# Reading an antibody interface on a resolvase-type helix-turn-helix domain

The target was a resolvase helix-turn-helix (HTH) domain-containing protein from Alphaproteobacteria, and the sequence used may be only one domain of it. HTH domains are best known for binding DNA.

Target sequence: MTQYDPAPAIALIASIQTQLDRLKALVQTSQATPDPKDARNKLPDGKLTPRGVEVCYRLFDAGKTRYAVSEAMGISYGAATYRYGAWEKEGGPDREKQPLA

The binder was an antibody Fv, a heavy and a light variable domain, numbered sequentially along each chain.

Starting binder sequence: VH: DVQLQESGPSLVKPSQTLSLTCSVTGDSISGDEWSWIRKFPGNRLEYMGYVYPKDITYYNPSLKSRISITRDTSKNQYYLDLNSVTTEDTATYYCANDYKFYWGQGTLVTVSA VL: DIVLTQSPATLSVTPGNSVSLSCRASQSVDSNLHWYQQKSHESPRLLIKAASELASGIPSRFSGSGSGTDFTLSINSVETEDFGMYFCQQMERLPLTFGGGTKLEIK

Predicted starting complex, target first:
């Protein structure tokens, strides 16, 4: 009988462990309470970056008002209103959350 | 000058639906959120909910799907319907705009057999 | 829901004296805390927005302070027109919530 070689199975186990670590980090990042004043949230002209948009959505997920979001992120009430409409259209709290980097 | 004026019955029987109208003058309701707030005997205030453009709504979970807030932009009016009322729904009802801090004059609705 | 606890429930004062009213939140509302005055048979009138910003047309004897969970409305040299109910309201989270009120009355 041919001798069994465990090396491929051990390599697969290591790969699975690595993927589980990446998934854990992704879950922890998406669950983090982000800083709404983080400089990475806005471009120099004050528009939200993709990171800033997700931060804004997580504030809405937490039940923050558009007023609270505009204050917290330093954006206009009109910008927060636009973001609220987009957040609802994407599924609100049930949307596919994005990583913050 | 923006004015909000509540109208509707002052007396409603238990198990019926309480229906109120807010008439808004001096501003258009089409572009903003418009809310209902009530004040119980004993001065406790409760935020009921709002209606927002494209008829998106928020309702206070305390009202357990008994509440409906709708609007008619052609009349510049928005409405409150509260189903299955009890005497505990006796209150002064205000229409309001939360962000602009507008309040109506309030209308007392008594729920009594 | 964020609970706002106002104290005292009733505050008796002689006109000309100064008073302070307290509002405590069950969790942080940052500075998104507003103060209203309501006299009998009237709608609420905004006094202070965002913890400390005096609303348009409100006399400078009114002031607000605090952030997070502890907030104070101060009335310097109370006038007879100031008697009535005072409410705090938070706009940090839905549903918006109000304090139970403080009645300011003549001593």
């Amino acid at each position: 009988m041919t001798q069994y070689d465990p090396a491929p199975a051990i390599a697969l186990i290591a790969s699975i462990q690595t993927q589980l670590d990446r998934l854990k980090a992704l879950v922890q990042t998406s669950q983090a309470t982000p800083d709404p004043k983080d400089a990475r949230n806005k471009l120099p002209d004050g528009k939200l970056t993709p990171r800033g948009v997700e931060v804004c959505y997580r504030l809405f997920d937490a039940g923050k008002t558009r007023y609270a979001v505009s204050e917290a992120m330093g954006i206009s009430y009109g910008a927060a209103t636009y973001r609220y409409g987009a957040w609802e259209k994407e599924g609100g709290p049930d949307r596919e959350k994005q990583p913050l980097a | 000058d923006v004015q909000l004026q509540e109208s509707g019955p002052s007396l409603v029987k238990p198990s019926q639906t309480l229906s109120l109208t807010c008439s808004v003058t001096g501003d258009s309701i089409s572009g903003d959120e418009w809310s209902w707030i009530r004040k119980f005997p004993g001065n406790r205030l409760e935020y009921m909910g709002y209606v927002y453009p494209k008829d998106i709504t928020y309702y206070n979970p305390s009202l357990k799907s008994r509440i409906s807030i709708t609007r008619d932009t052609s009349k510049n009016q928005y409405y409150l319907d509260l189903n299955s009322v009890t005497t505990e729904d006796t209150a002064t009802y205000y229409c309001a705009n939360d962000y602009k801090f507008y309040w109506g004059q309030g209308t007392l609705v008594t729920v009594s057999a | 829901d964020i609970v706002l606890t106002q104290s005292p429930a009733t505050l008796s004062v002689t006109p000309g004296n100064s008073v302070s009213l307290s509002c405590r939140a069950s969790q942080s509302v940052d500075s998104n805390l507003h103060w209203y005055q309501q006299k009998s048979h009237e709608s609420p009138r905004l006094l202070i927005k965002a913890a400390s910003e005096l609303a348009s047309g409100i006399p400078s004897r009114f002031s607000g302070s605090g952030s997070g969970t502890d907030f104070t409305l101060s009335i310097n040299s109370v006038e007879t027109e100031d008697f009535g109910m005072y409410f705090c309201q938070q706009m940090e989270r839905l549903p918006l919530t109000f304090g139970g009120g403080t009645k300011l009355e003549i001593k």

The target site combined helical residues (R66, Y67, A68, E71, Y77, Y84, G85, E88) with loop residues (G63, K64, T65, G91, G92, P93). It therefore offered tyrosine rings, positive charges at K64 and R66, and negative charges at E71 and E88. In the starting model, heavy E33 formed a salt bridge with target R66, heavy Y99 packed on Y67 and Y77, and the light chain's CDR-L3 ran along K64 and T65.

Structures and binding effects alike were computed, the effects coming from a structure prediction model's scoring of the interface; nothing was measured.

## 1. Heavy Y50R with light M91N

Introducing Y50R (CDR-H2) and M91N (CDR-L3) into the binder was predicted to decrease its affinity for the target by a large margin, so the parent sequence stayed as it was. Heavy Y50 had hydrogen-bonded to target Y84. Light M91 had packed on target Y67, while its backbone bonded to T65. The mutant gave no reliable pose, so its new contacts could not be read. Asparagine, smaller and more polar than methionine, was probably a poorer partner for the Y67 ring, but the pair left the blame unassigned.

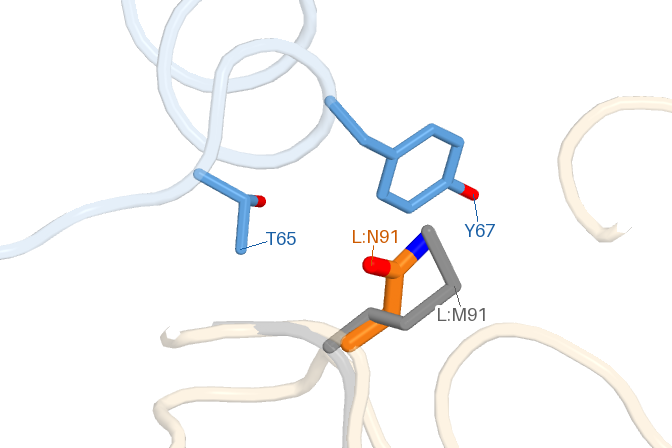
Close-up of light M91N near target T65 and Y67, with the old side chain in gray, the new one in orange and the target's residues in blue. Dashes in these pictures mark polar contacts in a single prediction; the discussion ignores those that don't recur across predictions.

## 2. Light E92Y with light R93S

The effect of E92Y and R93S, neighbors in CDR-L3, was predicted to be favorable for binding, and the mutant became the parent sequence. E92 had formed a salt bridge with target K64. Y92 gave that up but packed on K64 and A68, and kept the backbone pairing with T65. R93 had bonded to the backbone of A62 while sitting close to the like-charged K64; S93 made only faint contacts. Removing a positive charge from beside K64 may have helped, though the two changes were not separated. Elsewhere, heavy Y99 gained a hydrogen bond to the backbone of R66.

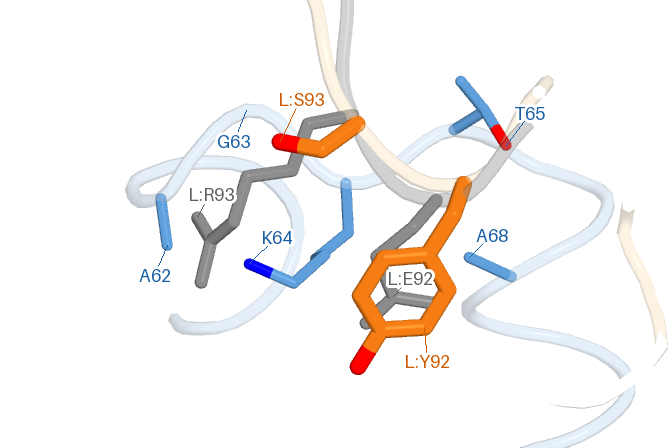
Close-up of light E92Y and R93S near target A62, G63, K64, T65 and A68.

## 3. Light Y92E with light L96Y

Binding with Y92E and L96Y, both in CDR-L3, was predicted to worsen greatly, and the parent sequence was kept. Y92E restored the starting glutamate in place of the tyrosine that packed on target K64 and A68. L96 had only grazed T65. No trustworthy pose emerged for the mutant. Glutamate had been accommodated at 92 in the starting design, so the bulkier, more polar tyrosine at 96 was a plausible source of trouble, but this pair could not prove it.

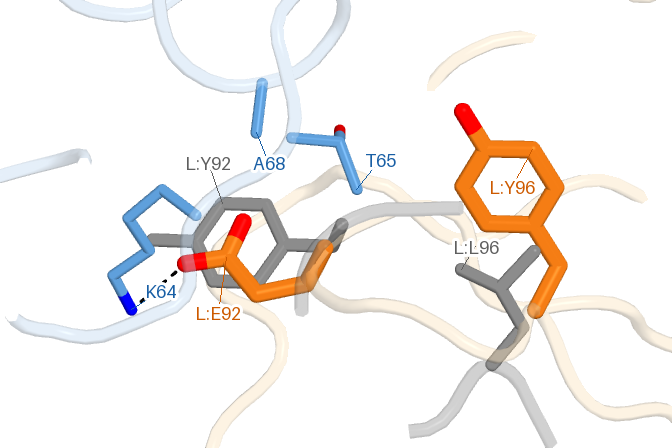
Close-up of light Y92E and L96Y near target K64, T65 and A68.

## 4. Heavy E33F with heavy Y99Q

Introducing E33F (CDR-H1) and Y99Q (CDR-H3) into the binder was predicted to decrease its affinity for the target severely, and the parent sequence stood. E33 had paired its negative charge with target R66. Y99 had packed on R66, Y67 and Y77 and hydrogen-bonded to the backbone of R66. The model could not place the mutant with confidence. Phenylalanine cannot form a salt bridge and glutamine has no aromatic ring, so either loss may have contributed.

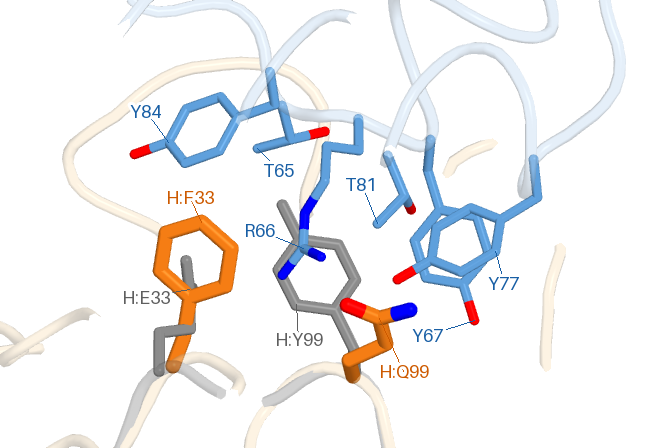
Close-up of heavy Y99Q and E33F, with the mutant laid onto the parent's pose, near target T65, R66, Y67, Y77, T81 and Y84.

## 5. Light N32T with light S93E

The effect of N32T (CDR-L1) and S93E (CDR-L3) was predicted to be unfavorable for binding, so neither change was carried forward. In the parent sequence, N32 packed on target Y67 and A68 and hydrogen-bonded to E71. T32 kept only the packing on Y67, and neighboring light S31 also lost its bond to E71. E93 meanwhile gained a salt bridge with K64. That new charge pair evidently did not offset the whole loss, perhaps because the smaller threonine covered less of the target.

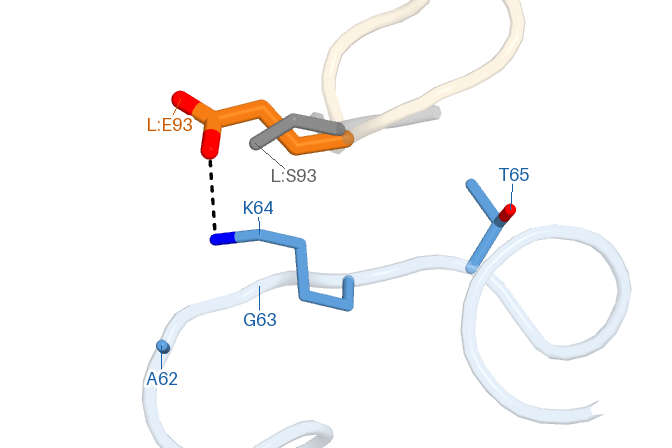
Close-up of light S93E near target A62, G63, K64 and T65.

## 6. Heavy I56R

Binding with I56R, a change in CDR-H2, was predicted to hold at about the same level, and the parent sequence was retained. I56 had packed on target E88. R56 kept that packing and added a salt bridge, as expected when a positive side chain meets a negative one. At the same time, heavy Y99 lost its hydrogen bond to the backbone of R66. The gain and the loss may have roughly canceled.

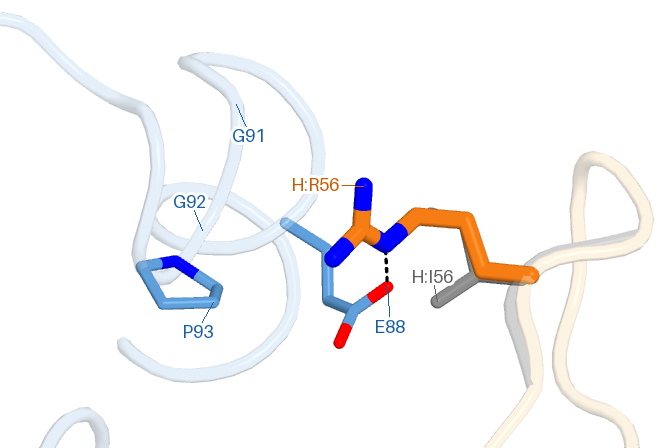
Close-up of heavy I56R, with the old binder laid onto the new pose, near target E88, G91, G92 and P93.

## 7. Light V29I

Introducing V29I into CDR-L1 was predicted to leave the binder's affinity for the target essentially unchanged, and the parent sequence remained in place. Neither valine nor isoleucine made a steady contact with the target. The two are similar, both hydrophobic and differing by one carbon, so a small effect so far from the contacts was unsurprising.

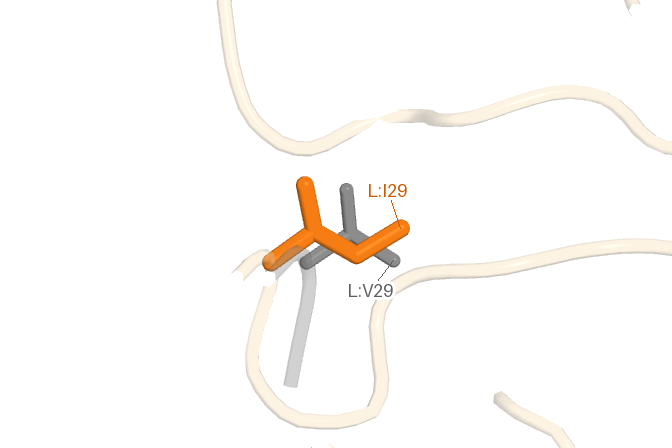
Close-up of light V29I, where no target residue is close enough to be drawn.

## 8. Heavy Y99V with light Y92K

The effect of Y99V (CDR-H3) and Y92K (CDR-L3) was predicted to be strongly unfavorable for binding, and the parent sequence was kept. Y99 had packed on target R66, Y67 and Y77 and bonded to the backbone of R66; Y92 had packed on K64 and A68. The mutant yielded no dependable pose. Valine lacks both the ring and the hydroxyl of tyrosine, while lysine brought a positive charge toward K64. Either could have done the damage.

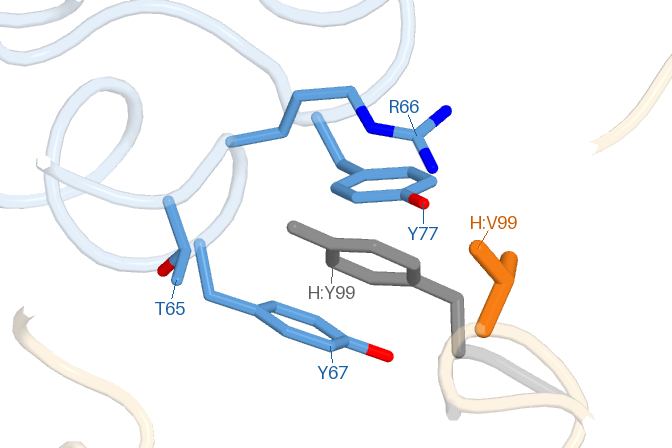
Close-up of heavy Y99V, with the mutant laid onto the parent's pose, near target T65, R66, Y67 and Y77.

## 9. Light N32L

Binding with N32L, in CDR-L1, was predicted to hold at about the same level, so the parent sequence did not change. L32 still packed on target Y67 and A68, but the hydrogen bond from N32 to E71 disappeared, as did the one from the backbone of light S31. Preserved packing probably made up for the lost polar contacts. This also suggested that losing the bonds to E71 was not, by itself, enough to explain the weaker N32T and S93E mutant.

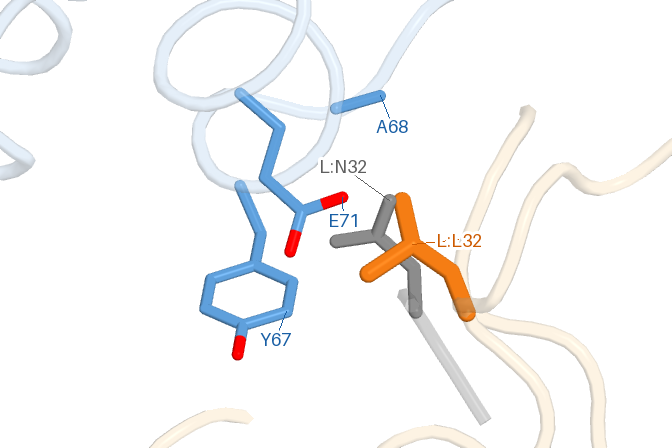
Close-up of light N32L near target Y67, A68 and E71.

## 10. Heavy P53N with heavy I56R

Introducing P53N and I56R, both in CDR-H2, was predicted to increase the binder's affinity for the target, and this mutant became the parent sequence. P53 had made no steady contact, and N53 only brushed target E88. R56 again packed on E88 and formed a salt bridge with it. Heavy E33 also gained packing and a hydrogen bond to Y84. Since I56R alone had been neutral, the benefit appeared to depend on P53N, either directly or in combination.

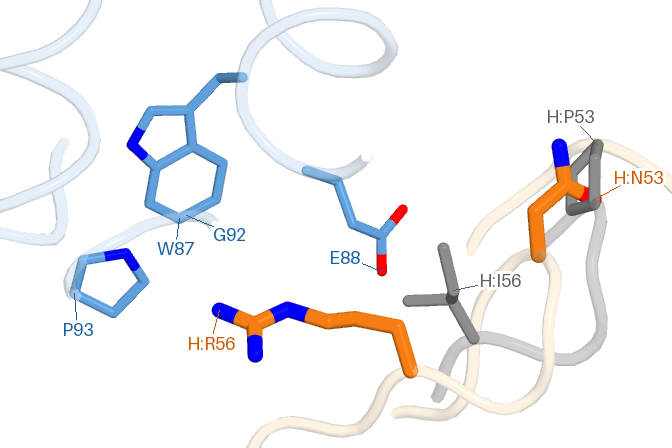
Close-up of heavy I56R and P53N near target W87, E88, G92 and P93.

## 11. Heavy D32Y with light S93T

The effect of D32Y (CDR-H1) and S93T (CDR-L3) was predicted to be strongly unfavorable for binding, and the parent sequence was kept. D32 had formed a salt bridge with target R66. Y32 packed on R66 instead, without the charge pairing, and heavy Y99 lost its bond to the R66 backbone. At position 93, threonine packed on K64 much as serine had. The lost negative charge was the likelier cause, though the changes came together.

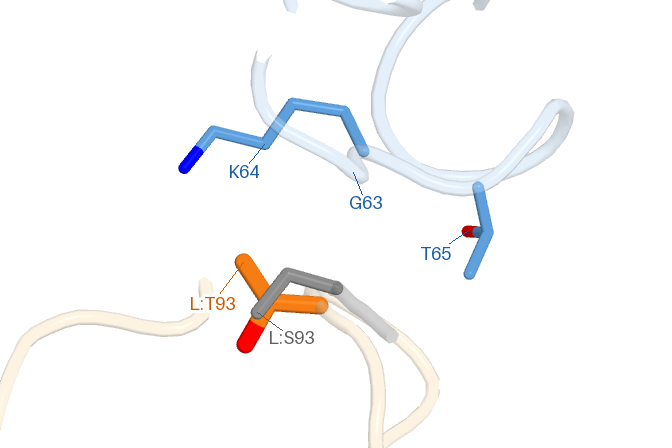
Close-up of light S93T near target G63, K64 and T65.

## 12. Heavy F101D

Binding with F101D, in CDR-H3, was predicted to improve, and the mutant became the parent sequence. F101 had only skimmed target Y67, and D101 made no steady contact at all. The gains lay elsewhere: heavy N53 hydrogen-bonded to E88, and light L94 packed on G63. The contacts did not show how a change at 101 produced them, so the cause remained open.

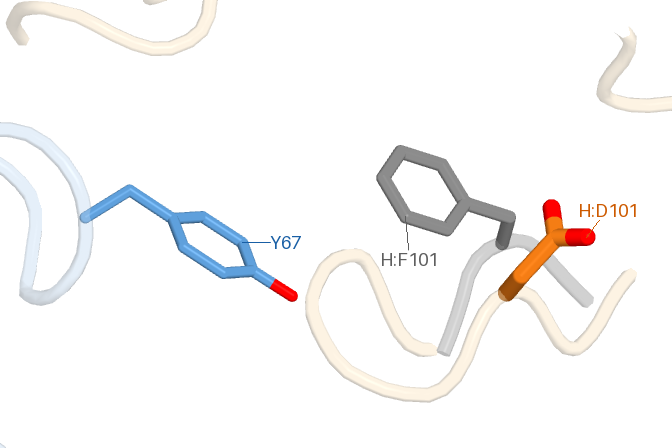
Close-up of heavy F101D near target Y67.

## 13. Heavy R56Y with light D30N

Introducing R56Y (CDR-H2) and D30N (CDR-L1) into the binder was predicted to decrease its affinity for the target, and the parent sequence stayed. R56 had packed on target E88 and G91 and hydrogen-bonded to the backbone of G91. Y56 packed on W87 and E88 but lost that bond. D30N removed a negative charge near the like-charged E71, which might have been expected to help. Losing arginine's positive charge beside E88 may have cost more, but the pair did not isolate it.

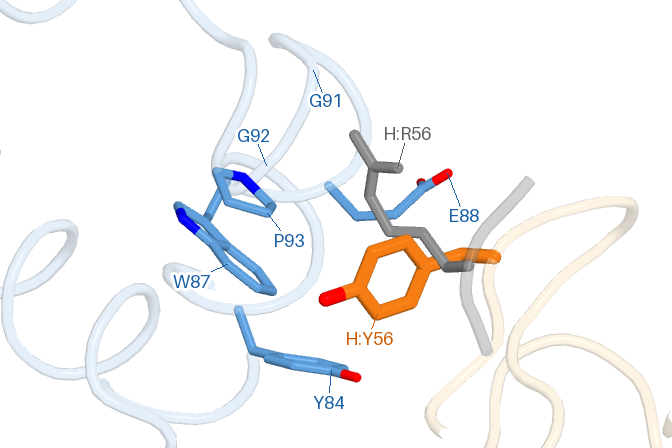
Close-up of heavy R56Y near target Y84, W87, E88, G91, G92 and P93.

## 14. Heavy D32N

The effect of D32N, in CDR-H1, was predicted to be unfavorable for binding, so aspartate remained in the parent sequence. D32 had formed a salt bridge with target R66, whereas N32 made no steady contact. Asparagine is close to aspartate in size but neutral, so the missing charge was the likely reason. Bonds from heavy N53 to E88, and from heavy R56 and Y99 to the backbones of G91 and R66, were lost as well.

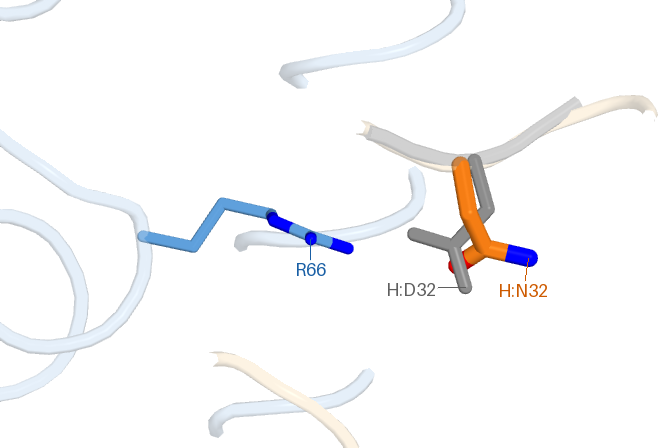
Close-up of heavy D32N near target R66.

## 15. Light L96S

Binding with L96S, in CDR-L3, was predicted to worsen greatly, and the parent sequence was kept. L96 had barely met target T65, and the mutant gave no pose firm enough to interpret. So slight a contact did not explain so large an effect. Serine is smaller and far less hydrophobic, and leucine may have mattered more for supporting the binder itself than for touching the target.

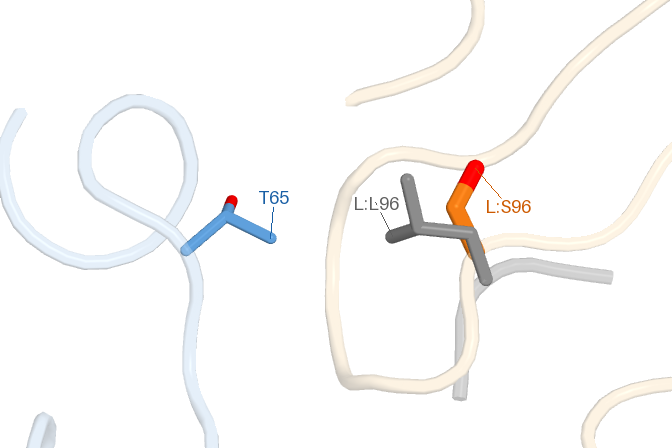
Close-up of light L96S near target T65.

## The best design and what this target wants

The best design was the heavy F101D mutant, which also carried heavy P53N and I56R and light E92Y and R93S. It was predicted to bind far better than the starting design, with a confidently modelled interface.

Final binder sequence: VH: DVQLQESGPSLVKPSQTLSLTCSVTGDSISGDEWSWIRKFPGNRLEYMGYVYNKDRTYYNPSLKSRISITRDTSKNQYYLDLNSVTTEDTATYYCANDYKDYWGQGTLVTVSA VL: DIVLTQSPATLSVTPGNSVSLSCRASQSVDSNLHWYQQKSHESPRLLIKAASELASGIPSRFSGSGSGTDFTLSINSVETEDFGMYFCQQMYSLPLTFGGGTKLEIK

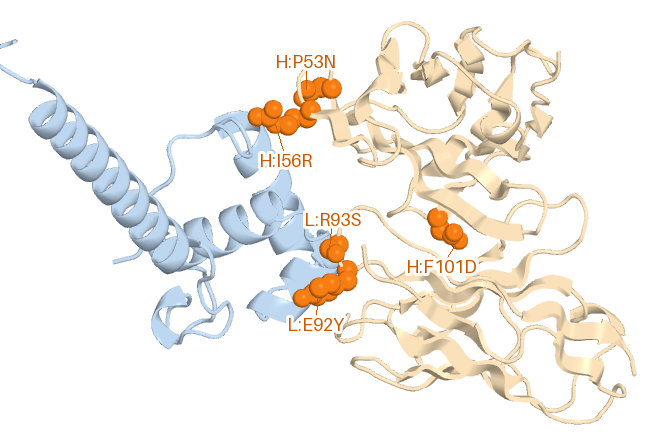
The whole final complex, with the target in pale blue, the binder in pale orange and the side chains that differ from the start as orange spheres.

The predictions favored negative charge facing target R66. Heavy D32 had the clearest support, because neutral asparagine alone weakened predicted binding; heavy E33 also paired with R66, but was tested only alongside Y99Q. Around target Y67 and Y77, they favored an aromatic residue at heavy 99, since glutamine and valine both appeared in failed pairs. Heavy Y50, bonded to Y84, and light M91, packed on Y67, were best kept, though they were only changed together.

Near target E88, arginine at heavy 56 looked useful in company with N53, not alone. At light 32, the side chain needed to cover Y67 and A68, which asparagine and leucine both did. Beside K64, tyrosine at light 92 with serine at 93 was favored, and adding positive charge there looked risky.

Some positions mattered without much contact. Light L96 was best left as leucine, and aspartate was preferred to phenylalanine at heavy 101, for reasons the contacts did not reveal. Light V29 tolerated isoleucine. The broad lesson was to match charge at R66 and E88, keep packing on the tyrosines, and treat conclusions from paired changes as provisional.